Biochemist: The target is a PepSY domain-containing protein from Rhodobacterales: MTRAIALIAAVLAGPALADDDCFVPMADWHPRAAVAEMAQDQGWTVRRIKIDDGCYEIKGRDQTGRRVEVKLHPGTLEVIEIEYDEEDDDD

The starting binder is a nanobody, numbered sequentially rather than by an antibody scheme: QVQLQESGGGLVQAGGSLRLSCAASGSRKIAIYMGWYRQAPGKEREFVAAIYVNTKPNYADSVKGRFTISRDNAKNTVYLQMNSLKPEDTAVYYCAVRFTASSTKEYWGQGTQVTVSS

Predicted structure:
Amino acid sequence: MTRAIALIAAVLAGPALADDDCFVPMADWHPRAAVAEMAQDQGWTVRRIKIDDGCYEIKGRDQTGRRVEVKLHPGTLEVIEIEYDEEDDDD
Amino acid sequence: QVQLQESGGGLVQAGGSLRLSCAASGSRKIAIYMGWYRQAPGKEREFVAAIYVNTKPNYADSVKGRFTISRDNAKNTVYLQMNSLKPEDTAVYYCAVRFTASSTKEYWGQGTQVTVSS
């Protein structure tokens, strides 16, 4: 009986993420406008929204003015990754 | 590379409070999931609480209403405020983090002892 593995995965995974890696059919994508609205609700200043490896990517600034790159699942708009961008690069 | 530094454990009487902290360093990524687990001697490790980067926290039923998890993204740090402590809360408390939702790679702290005397 190997049920213990499922318990461990559920604990750290949080809500279920359907992320097999941003490999989402186009019909299931949220529109770019929804991405912009979500970013605004978070208080982020959006510089650019692009697609990277099948995910949405927001380049912008967080509430404190730090540059961030945010990777979002296009089907759920859940956050996959947030990385601070060092101040030595505007691109 | 990535290091987790836990602090705040100790000995406290039943009904008391402790606040645990865990700071993640060595990454420019903000941890997407941060959580706390505990393990009492002779028992399996069990889930205590977890917090996703921008959603409501989750708690084990045994700690709901007594423990509060929170995070400071600027410091990449998770906290566990433990109130109304009971002897059954005695355990080593471990923090765990994941830096991306698309990976199962977990980073674990060394653990901090919490002992609640009756």

Where do they meet?

Structural biologist: The nanobody's CDR loops gather along the target's Val79 to Tyr84, mostly a strand of alternating hydrophobic and acidic residues. Framework and loop side chains also hold a target loop around Leu12. All structures and outcomes here are computed predictions, with no assay behind them.

Biochemist: Each step mutates the reference, our best nanobody so far. What do Ile30Met, Tyr52Arg and Ser102Lys do?

Structural biologist: Together they give a better predicted binder, which becomes the reference. In CDR1, Met30 keeps isoleucine's backbone hydrogen bond to target Ile82 and its packing against Ile82 and Tyr84. In CDR2, Arg52 trades a hydrogen bond to target Val79 for a salt bridge with Glu78. In CDR3, Lys102 pairs with target Asp21, which serine never reached, despite nearby Lys71. Matching the acidic surface plausibly helps.

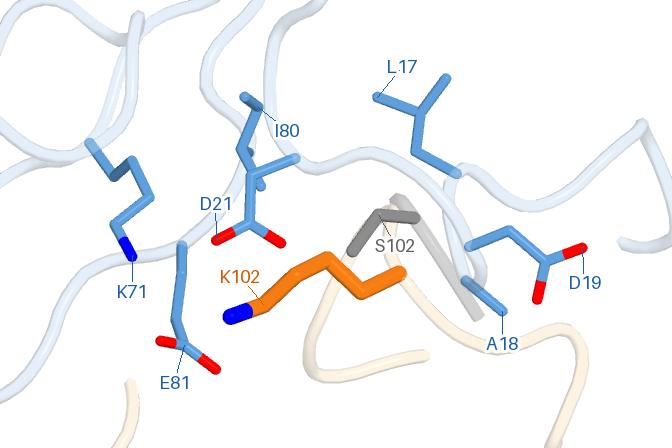
Ser102Lys near target Asp21, Lys71 and Ile80, with the old side chain gray, the new one orange and target residues blue. Throughout, dashed lines are the polar contacts of just the one model drawn; only those that persist from model to model count as bonds in the text.

Biochemist: What about Arg52Tyr with Val53Thr?

Structural biologist: The modelled interface deteriorates. Tyr52 cannot form the salt bridge to target Glu78. Next door, the more polar Thr53 keeps target Ile82 but loses valine's contacts with Trp44 and Val79.

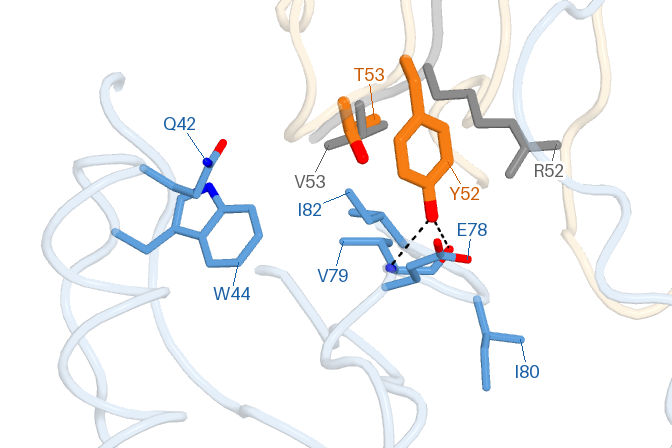
Arg52Tyr and Val53Thr beside target Trp44, Glu78, Val79 and Ile82.

Biochemist: And Gly35Val with Arg98Ser?

Structural biologist: They are predicted to be tolerated, without gain, so the reference stands. CDR1's Gly35 grazed target Leu12 and CDR3's Arg98 rested against it. Neither replacement holds a contact, but the pose shifts and binder Thr100 gains a hydrogen bond to target Glu81, perhaps compensating.

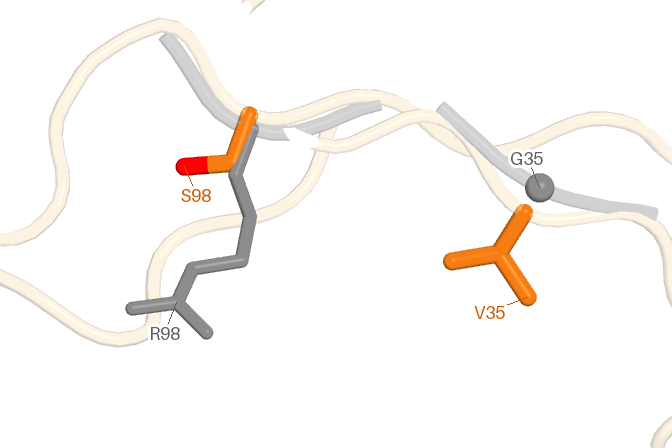
Gly35Val and Arg98Ser, with the old binder laid onto the new pose and no target residue close enough to draw.

Biochemist: How do Ala50Pro and Lys102Arg fare?

Structural biologist: The predicted effect is negative. CDR2 position 50 has no stable contact either way, though proline could strain the backbone. The pose moves, and Arg102 keeps target Ile80 but loses the Asp21 salt bridge.

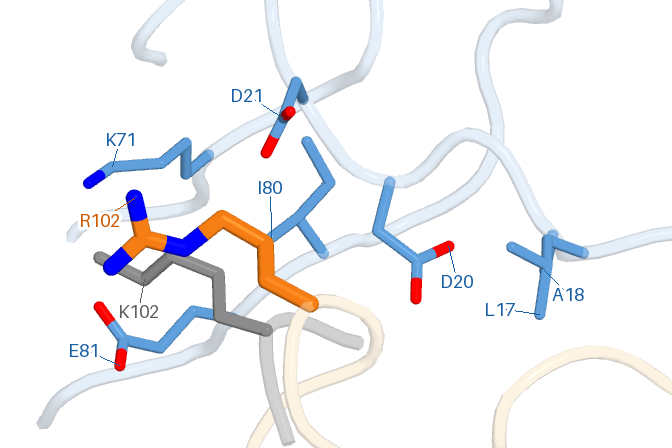
Lys102Arg near target Asp21 and Ile80.

Biochemist: Suppose Arg52Tyr comes with Ala96Val?

Structural biologist: That is inferior by the score. Val96, at the base of CDR3, loses only a faint touch on target Leu12. Tyr52 again gives up Glu78, and binder Asn54 loses its hydrogen bond to target Leu77. Two setbacks sharing Arg52Tyr suggest the arginine matters.

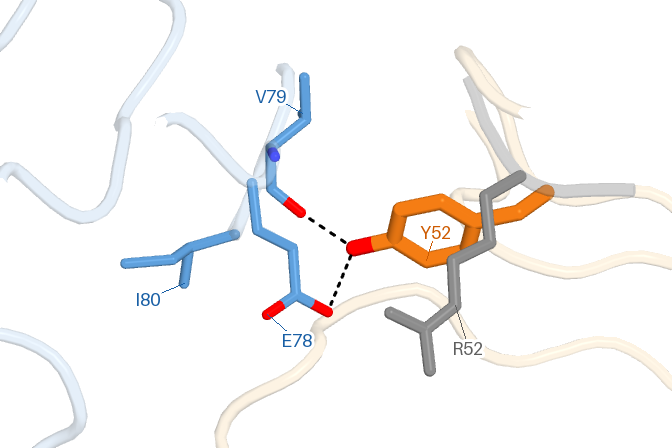
Arg52Tyr beside target Glu78 and Val79.

Biochemist: Next are Ile32Asn, Phe99Leu and Ser103Arg.

Structural biologist: They are predicted to be severely damaging. No reliable pose emerges, so I can only read the old contacts. CDR1's Ile32 lay across target Val79 to Ile82, while CDR3's Phe99 and Ser103 hardly met the target. Putting polar asparagine on that strand is my main suspect.

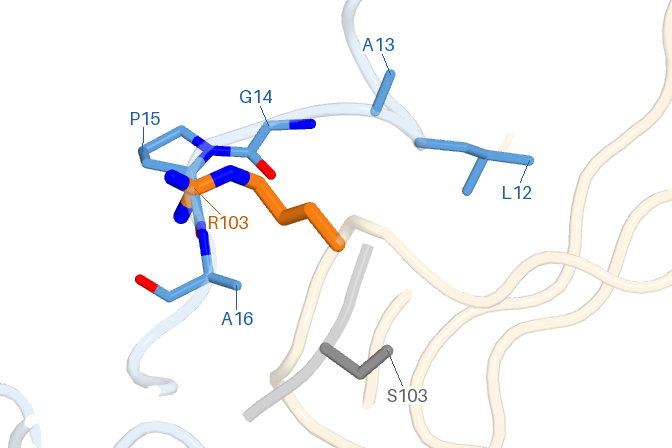
Ser103Arg near target Pro15 and Ala16, with the variant laid onto the reference pose.

Biochemist: What of Ile32Arg, Thr100Leu and Ala101Leu?

Structural biologist: This is a far poorer predicted binder, with no trustworthy placement. Arginine puts a long, charged chain where Ile32 packed, and Leu100 lacks the hydroxyl that could bond to the backbone of target Ile80. Ala101 made backbone bonds to target Leu17 and Ile80, which leucine could in principle keep.

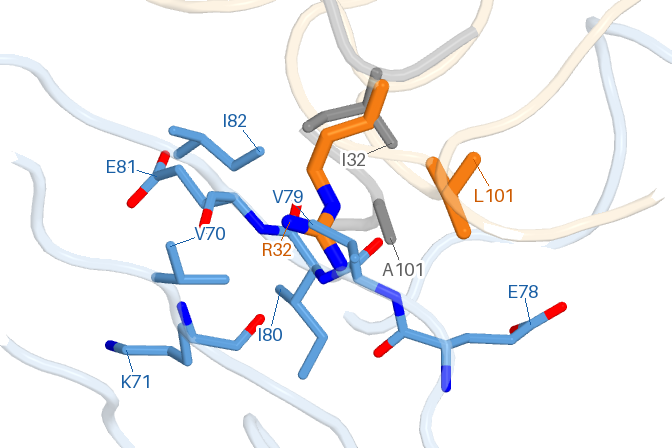
Ile32Arg and Ala101Leu along target Glu78 to Ile82, with the variant laid onto the reference pose.

Biochemist: And Lys102Arg with Glu106Asn?

Structural biologist: The predicted effect is neutral, and we keep the reference. In a shifted pose, Arg102 replaces the salt bridge with hydrogen bonds to the backbone of target Asp19 and Asp21. CDR3's Asn106 loses glutamate's contact with target Leu12. So arginine can serve at 102, which casts suspicion on Pro50 earlier.

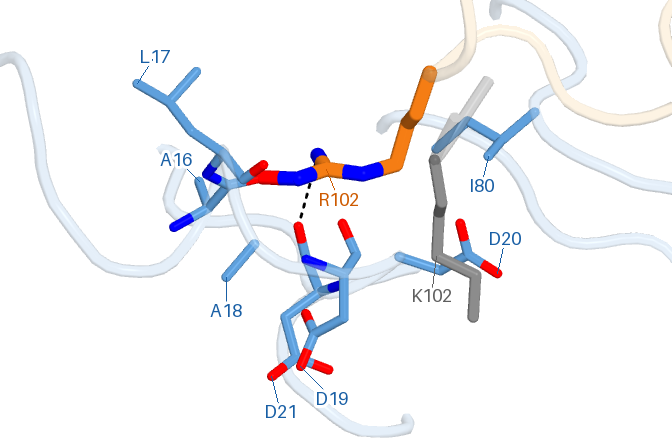
Lys102Arg near target Asp19, Asp21 and Ile80.

Biochemist: In CDR1, what about Arg28Tyr and Lys29His?

Structural biologist: The modelled interface deteriorates sharply, leaving no dependable pose. Arg28 bonded through its backbone to target Tyr84, and Lys29 lay against Glu81 and Glu83, forming a salt bridge with Glu81. Two positive charges vanish beside an acidic strand, but I cannot separate their effects.

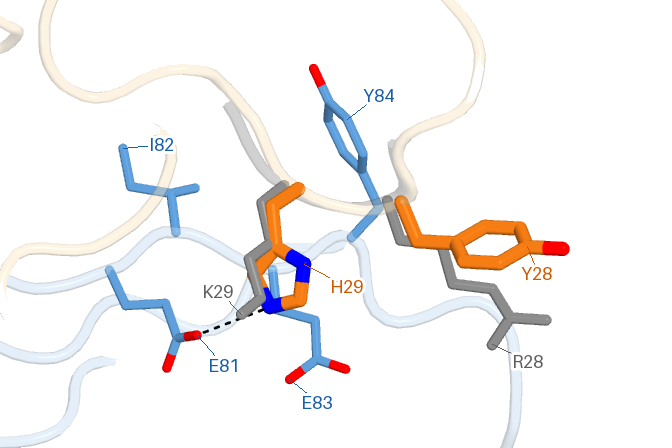
Arg28Tyr and Lys29His beside target Glu81, Glu83 and Tyr84.

Biochemist: Then Ile32Met with Asn58Ile?

Structural biologist: The pair is predicted to be damaging, and its placement is uncertain. CDR2's Asn58 had no stable contact. Methionine is hydrophobic but longer and unbranched, so it may fit the target strand less well than Ile32.

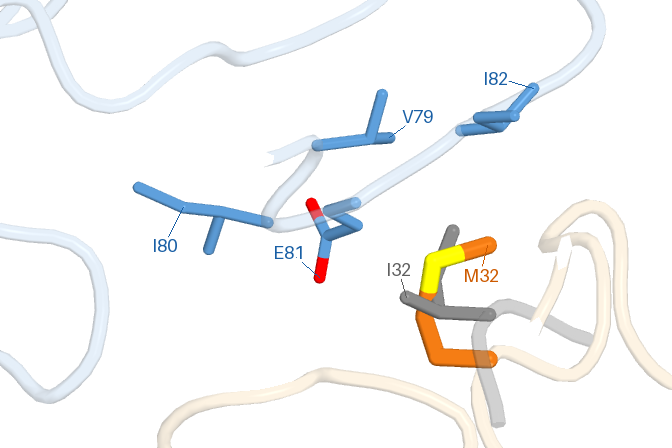
Ile32Met against target Val79 to Ile82.

Biochemist: How about Ile32Glu, Tyr33Ile and Thr100Asp?

Structural biologist: The predicted effect is strongly negative, with no credible complex. Binder Ile32 and Thr100 both touched target Glu81, so acids there would probably be repelled. CDR1 also loses the Tyr33 ring that lay on target Leu12.

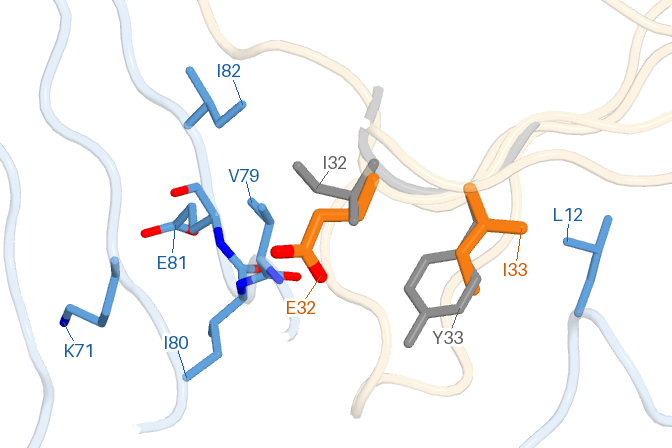
Ile32Glu and Tyr33Ile near target Leu12, Ile80 and Glu81, with the variant laid onto the reference pose.

Biochemist: And Ile32Thr with Thr100Pro?

Structural biologist: That is far inferior by the score, and the pose is unreliable. Thr32 keeps the branching but adds polarity. Pro100 has neither a hydroxyl nor a backbone NH to offer target Ile80.

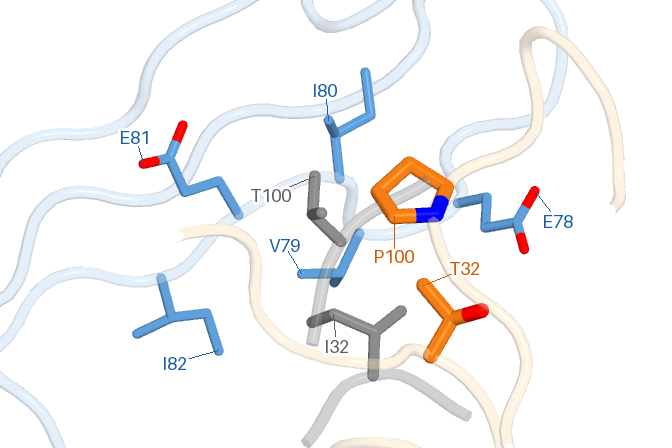
Ile32Thr and Thr100Pro near target Ile80 and Glu81.

Biochemist: What happens with Arg98Leu and Lys102Ile?

Structural biologist: They make a poorer predicted binder. Leu98 leaves target Leu12, and Ile102 touches Asp20 and Ile80 but cannot pair with Asp21. The pose slides, gaining contacts with target Ile8 and Val11 while binder Ile32 loses target Ile82. Since Arg98Ser was tolerated, the lost charge at 102 seems the likelier cause.

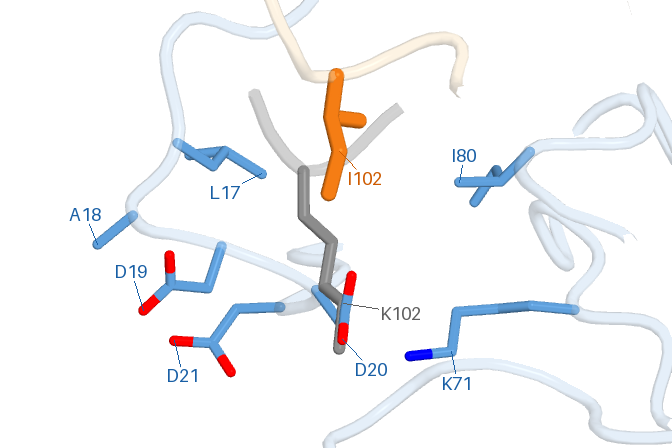
Lys102Ile near target Asp20, Asp21 and Ile80.

Biochemist: Now Lys29Arg with Arg98Trp?

Structural biologist: They are predicted to be very damaging, and no convincing pose remains. Arg29 preserves the charge facing target Glu81, while bulky Trp98 might crowd target Leu12. The old contacts don't settle it.

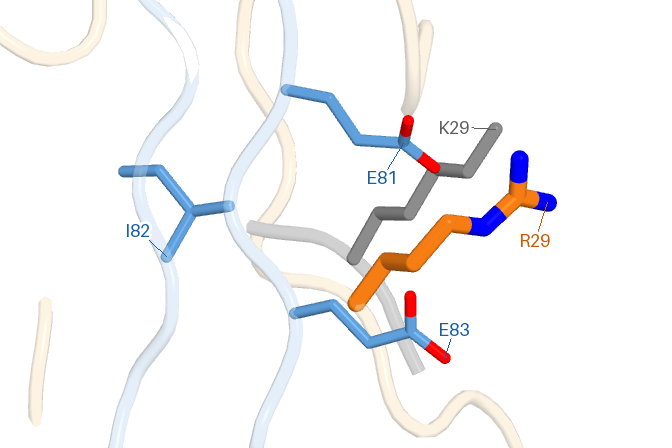
Lys29Arg beside target Glu81 and Glu83.

Biochemist: What about Tyr33Glu with Ala101Leu?

Structural biologist: The modelled interface improves, and this becomes the reference. Leu101 keeps both backbone bonds and the packing on target Ile80, and now reaches Glu78. Glu33 only brushes target Leu12, where tyrosine packed. The added leucine surface may explain the gain, and its earlier failure probably reflected the accompanying mutations.

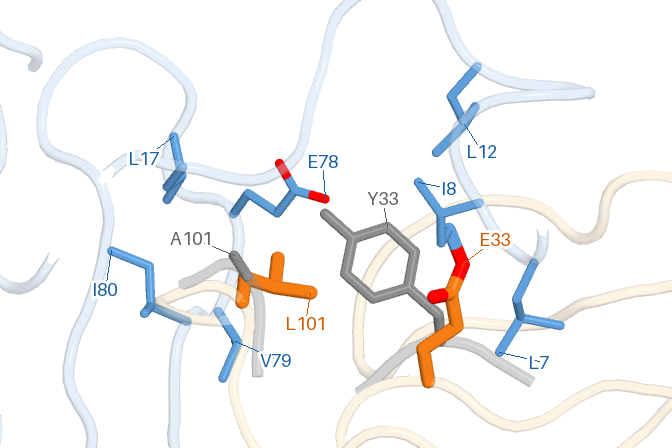
Tyr33Glu and Ala101Leu near target Leu12, Leu17, Glu78 and Ile80.

Biochemist: And Lys29Phe with Ile32Val?

Structural biologist: The pair is predicted to be advantageous, so we carry both forward. Phe29 loses the salt bridge but still lies against target Glu81 and Glu83, whose carbon stems can support a ring. Val32, still branched and nonpolar, touches only Glu81. Binder Thr55 now meets target Glu78, and Thr100 hydrogen bonds to Glu81, so the benefit may be indirect.

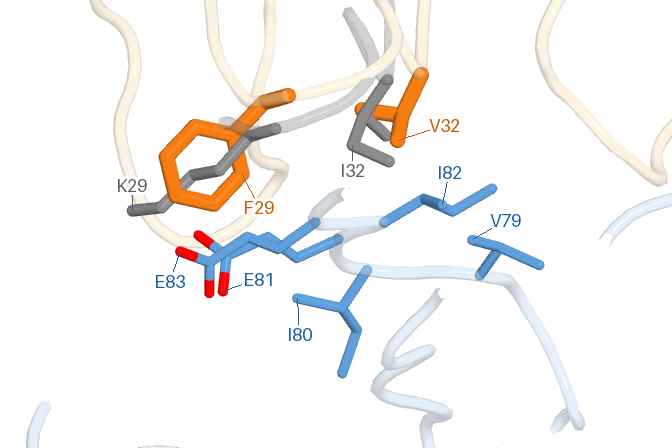
Lys29Phe and Ile32Val along target Val79 to Glu83.

Biochemist: How do Arg98Ile and Leu101Pro compare?

Structural biologist: They give a much poorer predicted binder that cannot be placed reliably. Arg98 was only skimming target Ala16. Proline at 101 removes a backbone NH, probably disrupting the pairing with target Leu17 and Ile80.

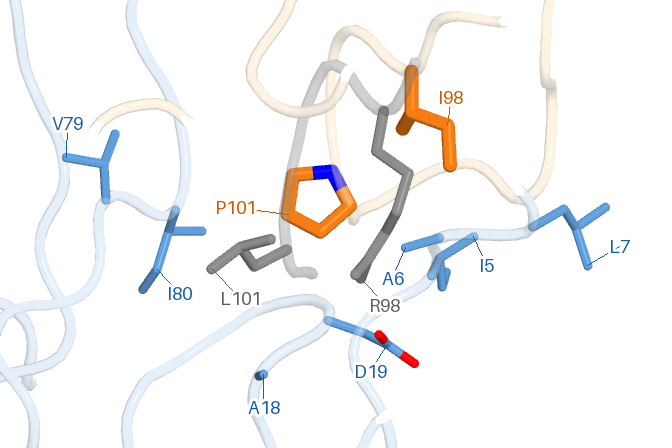
Arg98Ile and Leu101Pro near target Ala18, Val79 and Ile80.

Biochemist: What of Phe29Tyr and Glu106Leu?

Structural biologist: This variant is superior by the score and becomes the reference. Tyr29 keeps the ring on target Glu81 and Glu83. Glu106 only grazed target Ile5 and Ala9, whereas leucine settles against Leu12, a sensible hydrophobic match. Binder Arg98 also gains a hydrogen bond to target Gly14, and Lys102 no longer sits near target Lys71.

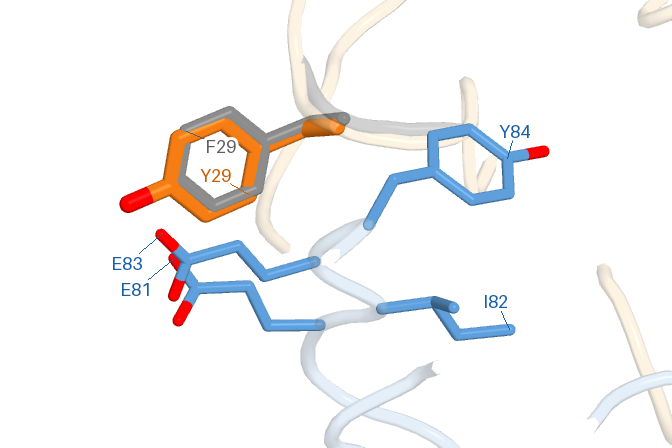
Phe29Tyr beside target Glu81 and Glu83.

Biochemist: And Arg52Ser, Val53Ser and Leu101Ala?

Structural biologist: The modelled interface deteriorates badly, with no secure pose. The mutations remove the salt bridge to target Glu78, valine's hydrophobic cover over Val79 and Ile82, and leucine's extra packing. Ala101 served earlier designs, so I suspect the serines more.

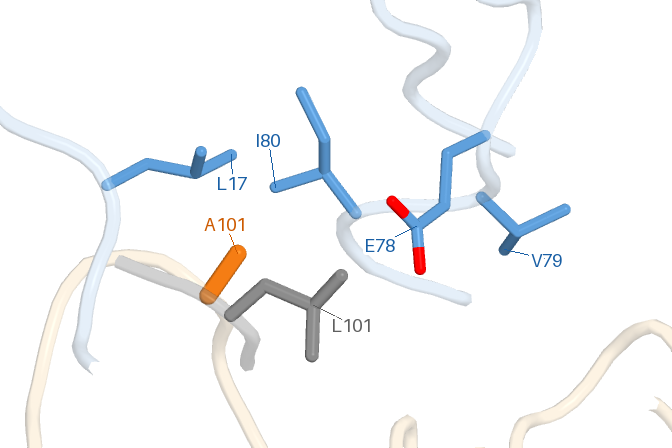
Leu101Ala near target Leu17, Glu78 and Ile80, with the variant laid onto the reference pose.

Biochemist: Which design comes out best?

Structural biologist: The one carrying Lys29Tyr, Ile30Met, Ile32Val, Tyr33Glu, Tyr52Arg, Ala101Leu, Ser102Lys and Glu106Leu. It is a far better predicted binder than the start, with a confidently modelled interface: QVQLQESGGGLVQAGGSLRLSCAASGSRYMAVEMGWYRQAPGKEREFVAAIRVNTKPNYADSVKGRFTISRDNAKNTVYLQMNSLKPEDTAVYYCAVRFTLKSTKLYWGQGTQVTVSS

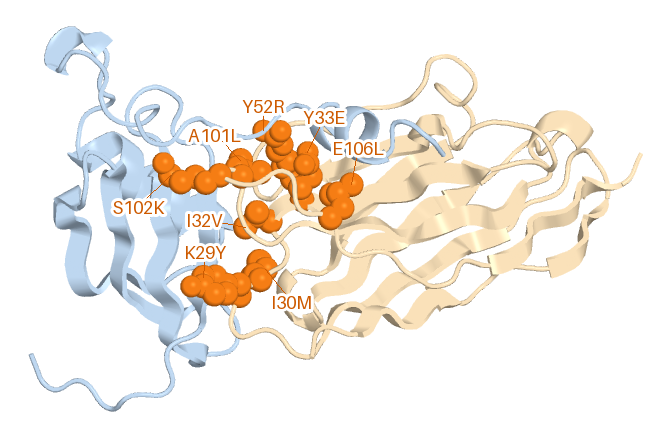
The final complex, with the target pale blue, the binder pale orange and side chains that differ from the start as orange spheres.

Biochemist: So what does this target want?

Structural biologist: The predictions favor backbone pairing from binder positions 28, 30 and 101 to target Tyr84, Ile82 and Ile80. Around that, they favor tyrosine or phenylalanine at 29, valine or isoleucine at 32, valine at 53, threonine at 100 and leucine at 101. Arginine suits 52, facing target Glu78, and a positive residue suits 102, although its salt bridge is absent from the final model. Target Leu12 is best enclosed by binder Tyr37, Phe47 and Leu106.

They disfavor polar or long side chains at 32, proline at 100 or 101, and stripping the charge from 52. Since the mutations always came in groups, each single preference remains an inference.